# A minibinder against a bacterial PAS domain-containing protein

The surface covered by this binder has three parts: the face of a helix, a patch of β-strands and an extended loop near the C-terminus. They belong to a bacterial PAS domain-containing protein, and the 89-residue minibinder meets them with strands, loops and two helices of its own.

Target sequence: MEYTRPGPGFPMPSAAPRSADENLAGTFYRRLLQWVSDFDQSLDEEHEVGVRCVTSGQTMAFHLSTISYCNPALLRFVGVTNAGEPVELIQHISQINLILVKLRRRDPGQPKSAVGSGSCW

Starting binder: MKRFYAFINVQVRDGEVIGIGVEPPSDDAEKIEKLYERNKNKVNDFYEVVSAEIVEGEAESIDEAWDKAEKRAKEMAEEERKELEKAAQ

Backbone model:
């Protein structure tokens, strides 16, 4: 049985955040946005990405417009309901429980746009 | 070394820069070009995209590609902020 461990000379982290490796929300965001992009690419032109948030006894769904983050640990999902009402869902990275869903386009006469990304607010 | 492309943009609202957009980097240039053409003028209830660009370069990992794209997007955002400040004078 062997364990791999860092050798001598592994950089010591500073007391202050200074890299994407200590950027928990940003790191998680990058992987999440890739999964969302892949999901969106699997959809035809008549459908777009939605999010269904499942929390303690509540479920809501909305058409996802953008995802952003605030380090160290917050994500923000921004979108609109089917009726067009704005929604912002803010979740801590340790408590994310989301379902990507296929929704019919709200705006079929316009070019389909990708889910946009945003940096920390 | 791996070639990457990334669509980046600056997001404004009410005459102020409020964020940057960085889409996942990819080695598929045609995919990124389509993404750029569809989204370079995006306007929604939350922001308007300005200063859209495709970043290309080389990276040894996807995270390095993200770092390079974000660096350029932050530079573009600062440029746009200065332009908006001049227009407000």
């Amino acid at each position: 049985m062997e364990y791999t461990r860092p050798g001598p000379g592994f950089p010591m982290p500073s007391a202050a955040p200074r890299s994407a490796d200590e950027n928990l929300a940003g790191t998680f965001y990058r992987r999440l946005l890739q999964w969302v992009s892949d999901f969106d690419q699997s959809l035809d032109e008549e459908h777009e990405v939605g999010v269904r948030c499942v929390t303690s006894g509540q479920t809501m769904a909305f058409h996802l417009s953008t995802i952003s983050y605030c380090n160290p640990a917050l994500l923000r999902f921004v979108g609109v309901t089917n009726a067009g009402e704005p929604v912002e869902l803010i979740q801590h990275i340790s408590q994310i429980n989301l379902i990507l869903v296929k929704l019919r386009r709200r705006d079929p006469g316009q070019p389909k746009s990708a889910v946009g990304s945003g940096s920390c607010w | 070394m791996k070639r990457f492309y990334a669509f980046i943009n600056v997001q404004v609202r009410d005459g102020e820069v409020i964020g940057i957009g960085v889409e996942p980097p990819s080695d598929d240039a045609e995919k990124i070009e389509k993404l750029y053409e569809r989204n370079k003028n995006k306007v929604n209830d939350f922001y308007e995209v300005v200063s859209a660009e495709i970043v290309e370069g080389e990276a040894e990992s996807i995270d390095e590609a993200w770092d390079k794209a974000e660096k350029r997007a932050k530079e573009m955002a600062e440029e746009e902020r200065k332009e908006l400040e001049k227009a407000a004078q």

All structures here are computer models, and every effect on binding is a prediction drawn from them. Each mutant is built on and compared with the template, the best design up to that point. Substitutions are always in the binder.

## K42R

Predicted binding is unchanged by K42R. The loop lysine hydrogen-bonds to the backbone of target A114, and arginine keeps that bond while also resting against target S113. Either long, basic side chain seems able to do the job. The starting design remains the template.

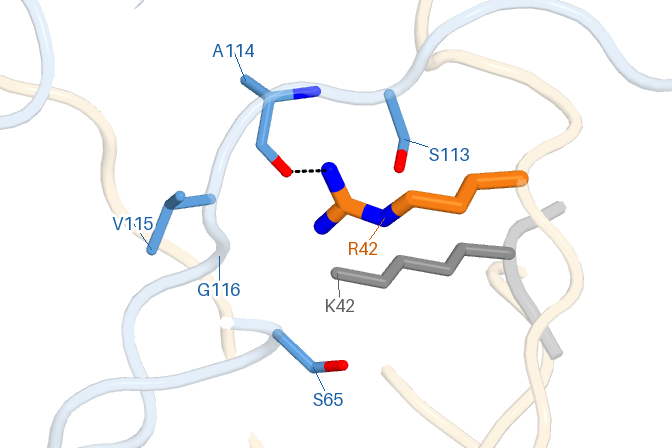
K42R beside target S113, A114 and V115, with the old side chain gray, the new one orange and target residues blue. Each close-up shows one of several predicted models, with close polar atoms joined by dashes; the description keeps to bonds found in a majority of the models.

## F46N and W66F

Together, F46N and W66F leave predicted affinity about level. Binder F46, in a loop, lies across target S65, V78, G79, V80 and P86, whereas asparagine only grazes S65 and V78. In the second helix, W66 rests against target Y29 and R30, and the smaller phenylalanine keeps only R30. A new hydrogen bond from binder R38 to the backbone of target K112 may offset some of the lost packing. Neither substitution is kept.

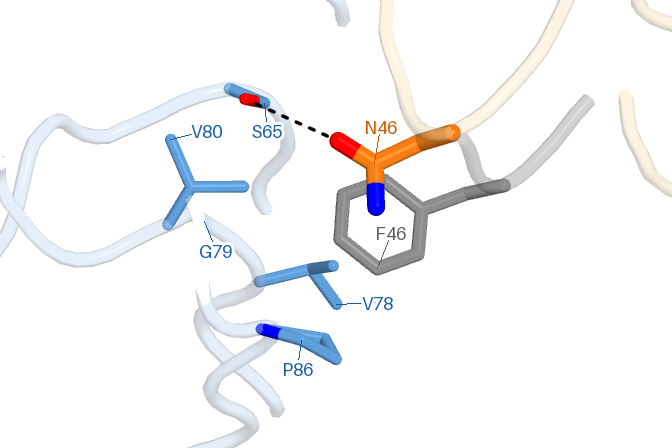
F46N against target S65, V78, G79, V80 and P86.

## E23R

E23R is predicted to weaken binding. The glutamate, in the loop after the second strand, hydrogen-bonds to the backbone of target S117. Arginine bonds instead to target S37 and the V115 backbone, and binder K31 loses touch with target Q41. The longer, oppositely charged side chain may suit this site less well despite finding new partners. E23 stays.

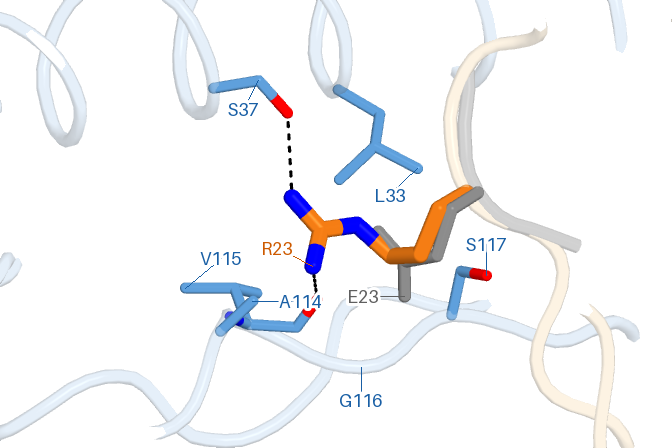
E23R among target S37, V115, G116 and S117.

## R38A

With R38A, predicted binding holds steady. Alanine removes the salt bridge between the binder's first helix and target E45 and puts nothing in its place. Ion pairs exposed to water often contribute little, which may be the case here. The template is unchanged.

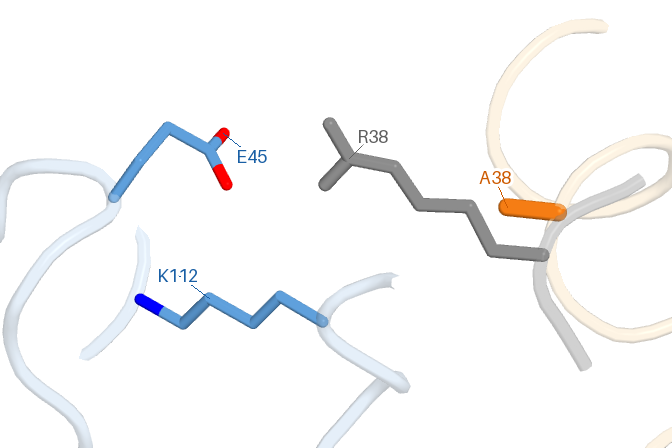
R38A near target E45 and K112.

## D28N

The D28N mutant ranks alongside the template. Neither aspartate nor asparagine at this loop position makes a lasting contact with the target, so the lost charge presumably matters little. It is not adopted.

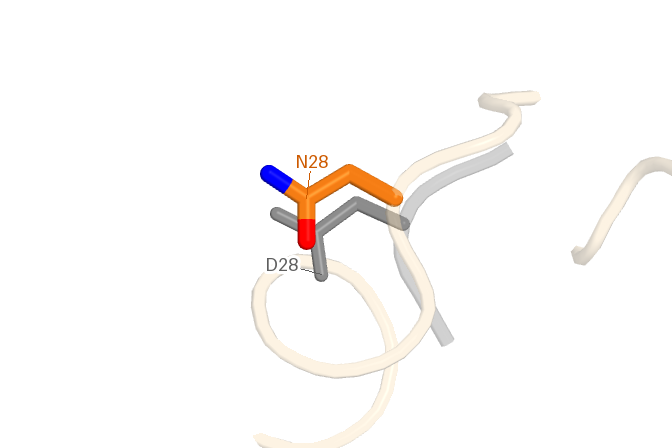
D28N, with no target residue near enough to be drawn.

## I20Q

I20Q has no appreciable effect on predicted affinity. Isoleucine on the second strand only brushes target S117, G118 and S119, and glutamine sits just as lightly against S117 and G118. A backbone hydrogen bond from binder D63 to target R30 disappears without evident cost. The template keeps I20.

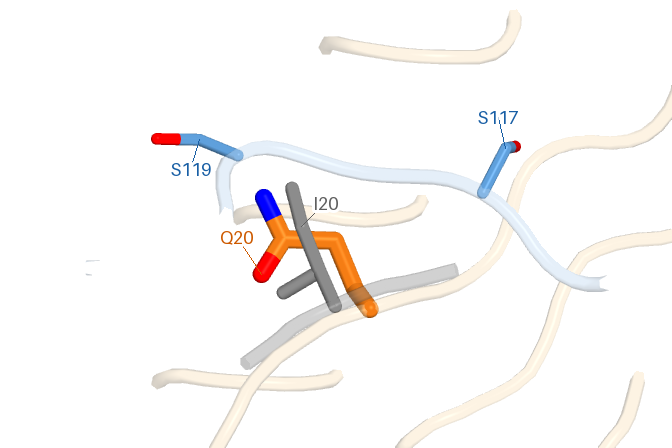
I20Q beside target S117 and S119.

## D67M

Predicted binding is sharply reduced by D67M. The aspartate, in the second helix, forms a salt bridge with target R30, while methionine finds no stable partner. Nearby binder D63 also loses its salt bridge and backbone hydrogen bond to R30. A nonpolar side chain probably disrupts the polar cluster around this arginine, and the mutant is discarded.

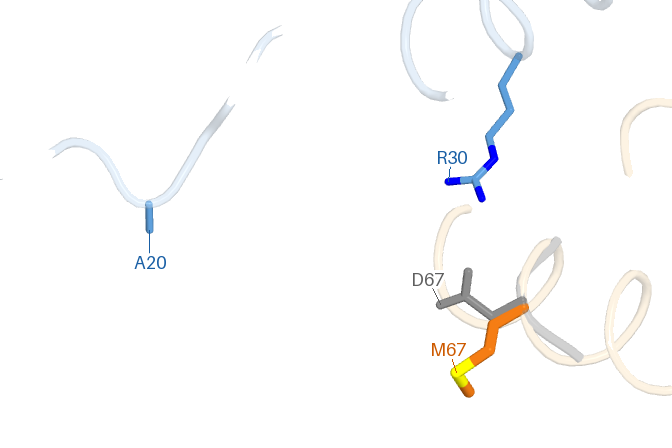
D67M with target R30 and A20.

## K31Y

K31Y is predicted to strengthen binding. Lysine in the first helix merely leans against target Q41. Tyrosine keeps that contact and adds hydrogen bonds to target S37 and Q41, suggesting that a rigid ring tipped with a hydroxyl suits this polar helix face. Binder Q11 and E23 also gain hydrogen bonds, to target S117 and the G116 backbone respectively. This mutant becomes the template.

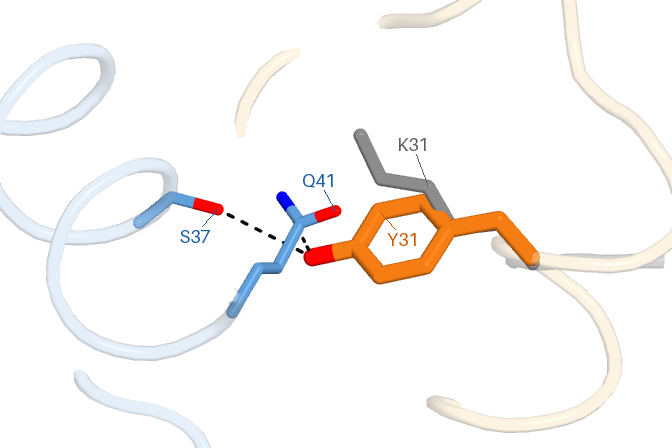
K31Y facing target S37 and Q41.

## E23Y

Predicted affinity is essentially the same with E23Y. In the current template, glutamate lies against target A114 and hydrogen-bonds to the backbone of V115 and G116, whereas tyrosine simply rests on G116. Binder Q11 and I20 lose hydrogen bonds to the target loop, but Q11 gains another to the S117 backbone, and binder V22 bonds through its backbone to target Y29 and S117. These exchanges may roughly balance. E23 is retained.

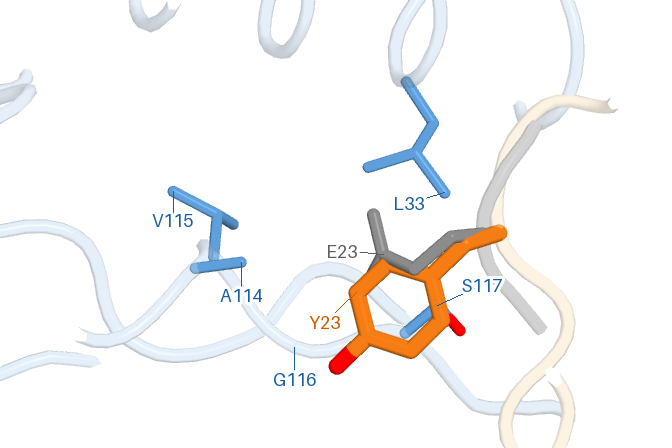
E23Y alongside target A114, V115, G116 and S117.

## R38H

R38H leaves predicted binding unchanged. Histidine preserves the arginine's contact with target P111 but gives up the salt bridge to target E45. As with alanine, that ion pair appears dispensable. The template stays as it is.

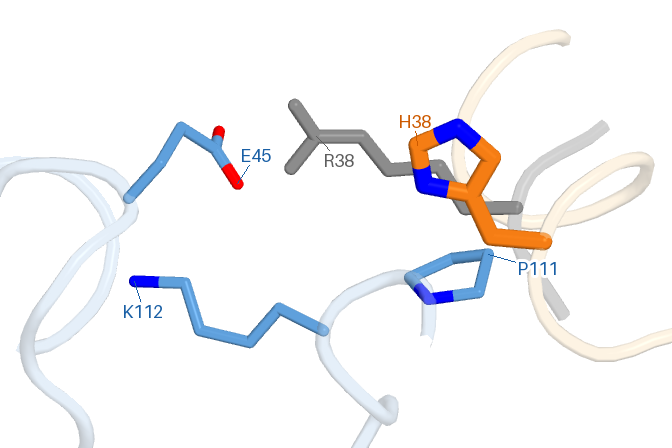
R38H near target E45, P111 and K112.

## V22L and P25E

The mutant carrying V22L and P25E ranks far lower. In the template, V22 on the second strand lightly touches target Y29, L33, G116 and S117, and P25 in the following loop skims target Q34. The mutant cannot be placed on the target with confidence, so its contacts cannot be interpreted, and this pair alone does not show which substitution is responsible. It is set aside.

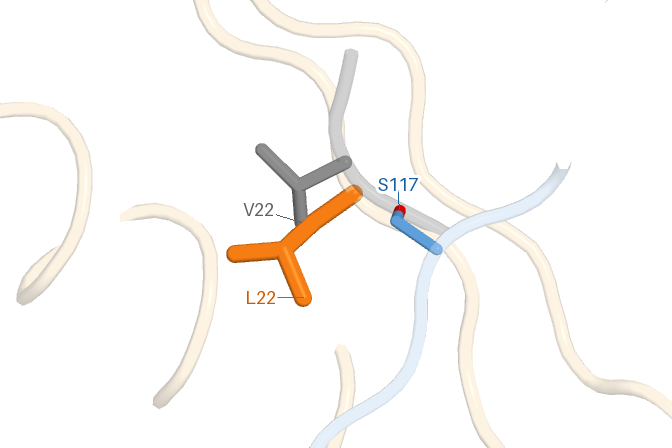
V22L near target S117.

## P25T

P25T lowers predicted affinity greatly. Threonine loses the proline's faint contact with target Q34, and the binder settles in a different position. Binder E23 leaves target A114 and bonds to S37, while Q11 rearranges its bonds to the target loop. Since proline itself contacts so little, its value probably lies in restraining the binder's backbone, which would also fit the result with P25E. P25 stays.

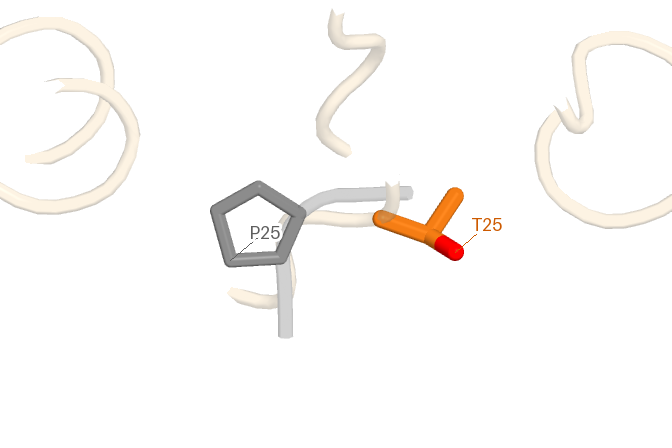
P25T, with the old binder superposed on the new pose and no target residue close enough to show.

## V22L

On its own, V22L improves predicted binding. Where valine made only glancing contacts, the longer leucine settles against the ring of target Y29, and its backbone hydrogen-bonds to that residue. Binder Y47 gains contact with target T66 and binder E70 bonds to target Y69, although the salt bridge from binder D63 to target R30 is lost. The extra nonpolar reach plausibly fills the space better, and the result points to P25E as the problem in the earlier pair. V22L joins K31Y in the template.

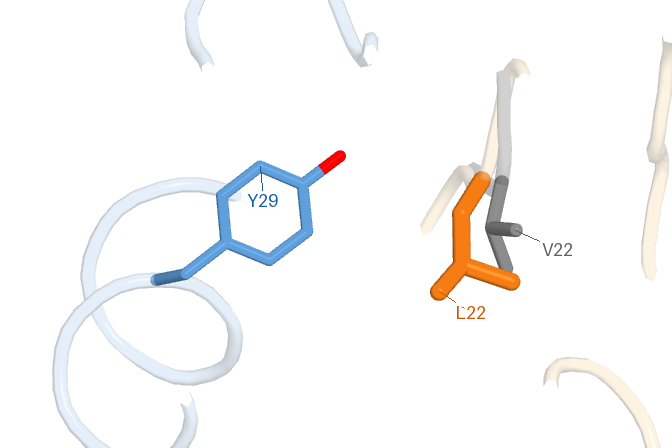
V22L next to target Y29.

## E23Y and L35Y

Combining E23Y with L35Y is predicted to weaken binding severely. Y23 trades the glutamate's bonds to the backbone of target V115 and G116 for packing against G116 and S117 and a bond to the S117 backbone. In the first helix, Y35 presses against target A114, which leucine only grazed. Binder Q11 loses much of its hold on the target loop. E23Y was tolerated on an earlier template, so crowding by Y35, or by both rings together, is a possible cause, but L35Y is not tested alone. Neither is carried forward.

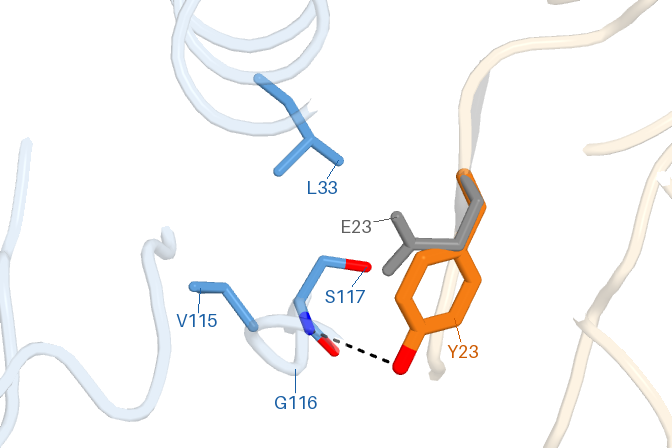
E23Y near target V115, G116 and S117, with the old binder superposed on the new pose.

## I18F

I18F makes no clear difference to predicted binding. Isoleucine on the second strand just reaches target W121, and phenylalanine instead brushes target T66 and S117. Binder F46 picks up contact with target P86, but the new ring seems to find no snug site of its own. The template is retained.

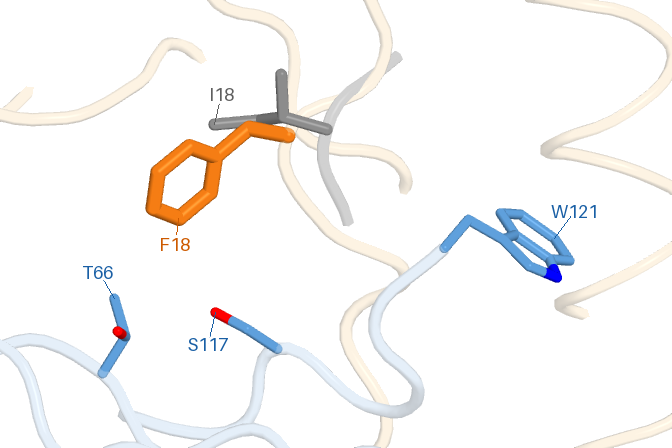
I18F among target T66, S117 and W121.

## I18M and K42R

Predicted affinity is higher with I18M and K42R together. Methionine gives up the slight contact with target W121 and has no persistent partner. K42, which in this template only rests against target S113, becomes an arginine that also hydrogen-bonds to the backbone of target P111 and K112, as suits a guanidinium group facing loop carbonyls. Binder Y31 loses its bond to target Q41, and binder D63 its salt bridge to target R31.

The arginine offers the more visible explanation, but K42R alone was neutral in the starting design, so neither substitution can take sole credit. Both enter the template.

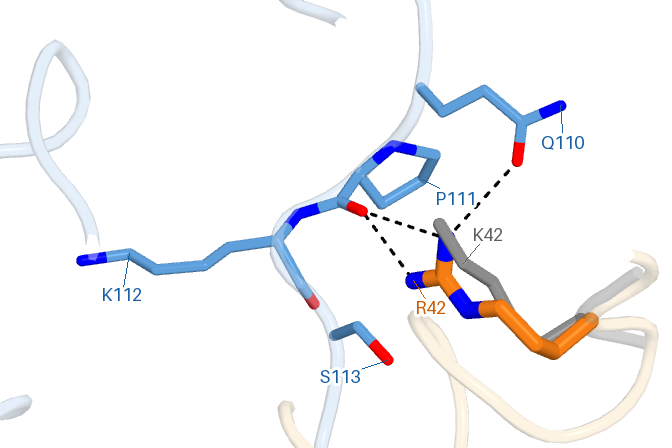
K42R along target Q110, P111, K112 and S113.

## D67T

The D67T mutant ranks level with the template. Threonine replaces the salt bridge to target R30 with a hydrogen bond, while binder L22 regains packing against target Y29 and binder D63 pairs again with target R31. Set beside D67M, this suggests that the position needs a polar partner for R30 but not necessarily a charge. The template keeps D67.

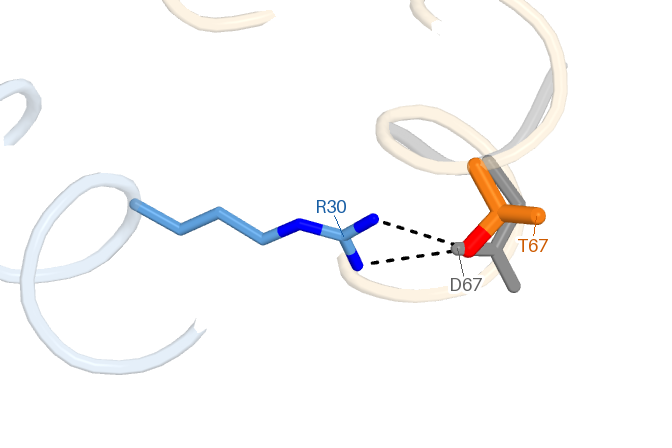
D67T facing target R30.

## E23L

E23L greatly reduces predicted binding. Leucine touches target G116 but cannot reproduce the glutamate's hydrogen bonds to the V115 and G116 backbone. Binder Q11 also loses its contacts with target G116 and S117, although binder Y31 recovers its bond to target Q41. Tyrosine gave up similar bonds without penalty on an earlier template, but gained replacements along the loop that leucine does not, which may explain the difference. The substitution is dropped.

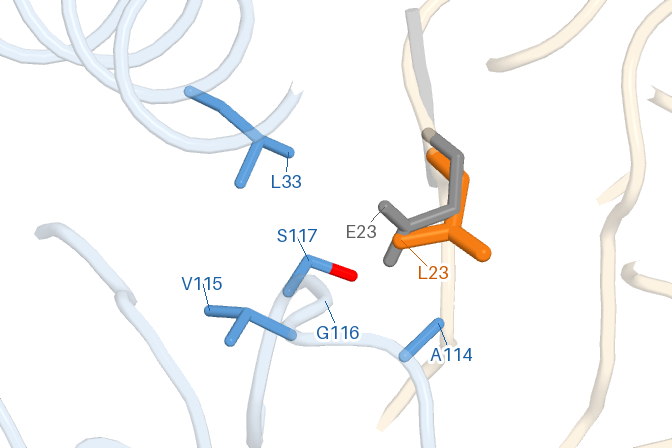
E23L beside target A114, V115, G116 and S117.

## The resulting design

The best design carries I18M, V22L, K31Y and K42R. It ranks far higher than the starting binder, and its interface is modeled with confidence.

Final binder: MKRFYAFINVQVRDGEVMGIGLEPPSDDAEYIEKLYERNKNRVNDFYEVVSAEIVEGEAESIDEAWDKAEKRAKEMAEEERKELEKAAQ

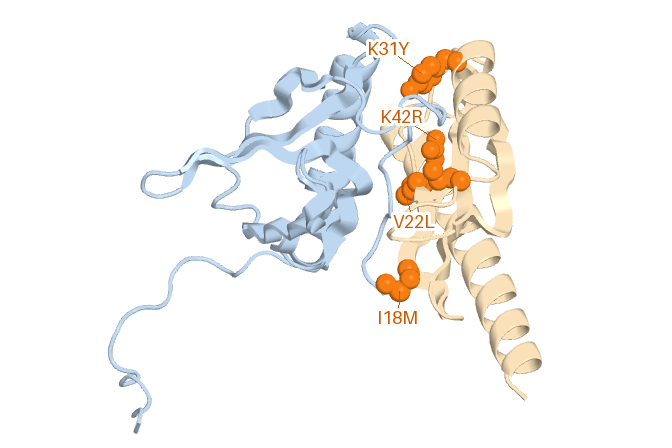
The whole final complex, with the target pale blue, the binder pale orange and side chains that differ from the start as orange spheres.

## What this target wants from a binder

Along the target loop from P111 to G118, the predictions favor hydrogen bonds to the backbone. Binder Q11, E23, N39 and R42 supply them, along with the main chain of I20. Glutamate is the safest choice at position 23, where arginine and leucine lower predicted affinity and tyrosine is at best neutral. R42 is favored in company with M18.

On the target helix, the predictions favor binder leucine 22 near Y29, tyrosine 31 against S37 and Q41, and a small polar or acidic residue at 67 facing R30. Binder P24, W66 and E70 complete this face, while F46 and Y47 cover the target's strands. The side chains at binder positions 20, 28 and 38 tolerate the changes tried, as do 46 and 66 when changed together.

The substitutions to avoid, according to the models, are those that replace binder P25, put a nonpolar residue such as methionine at 67, or place tyrosines at both 23 and 35.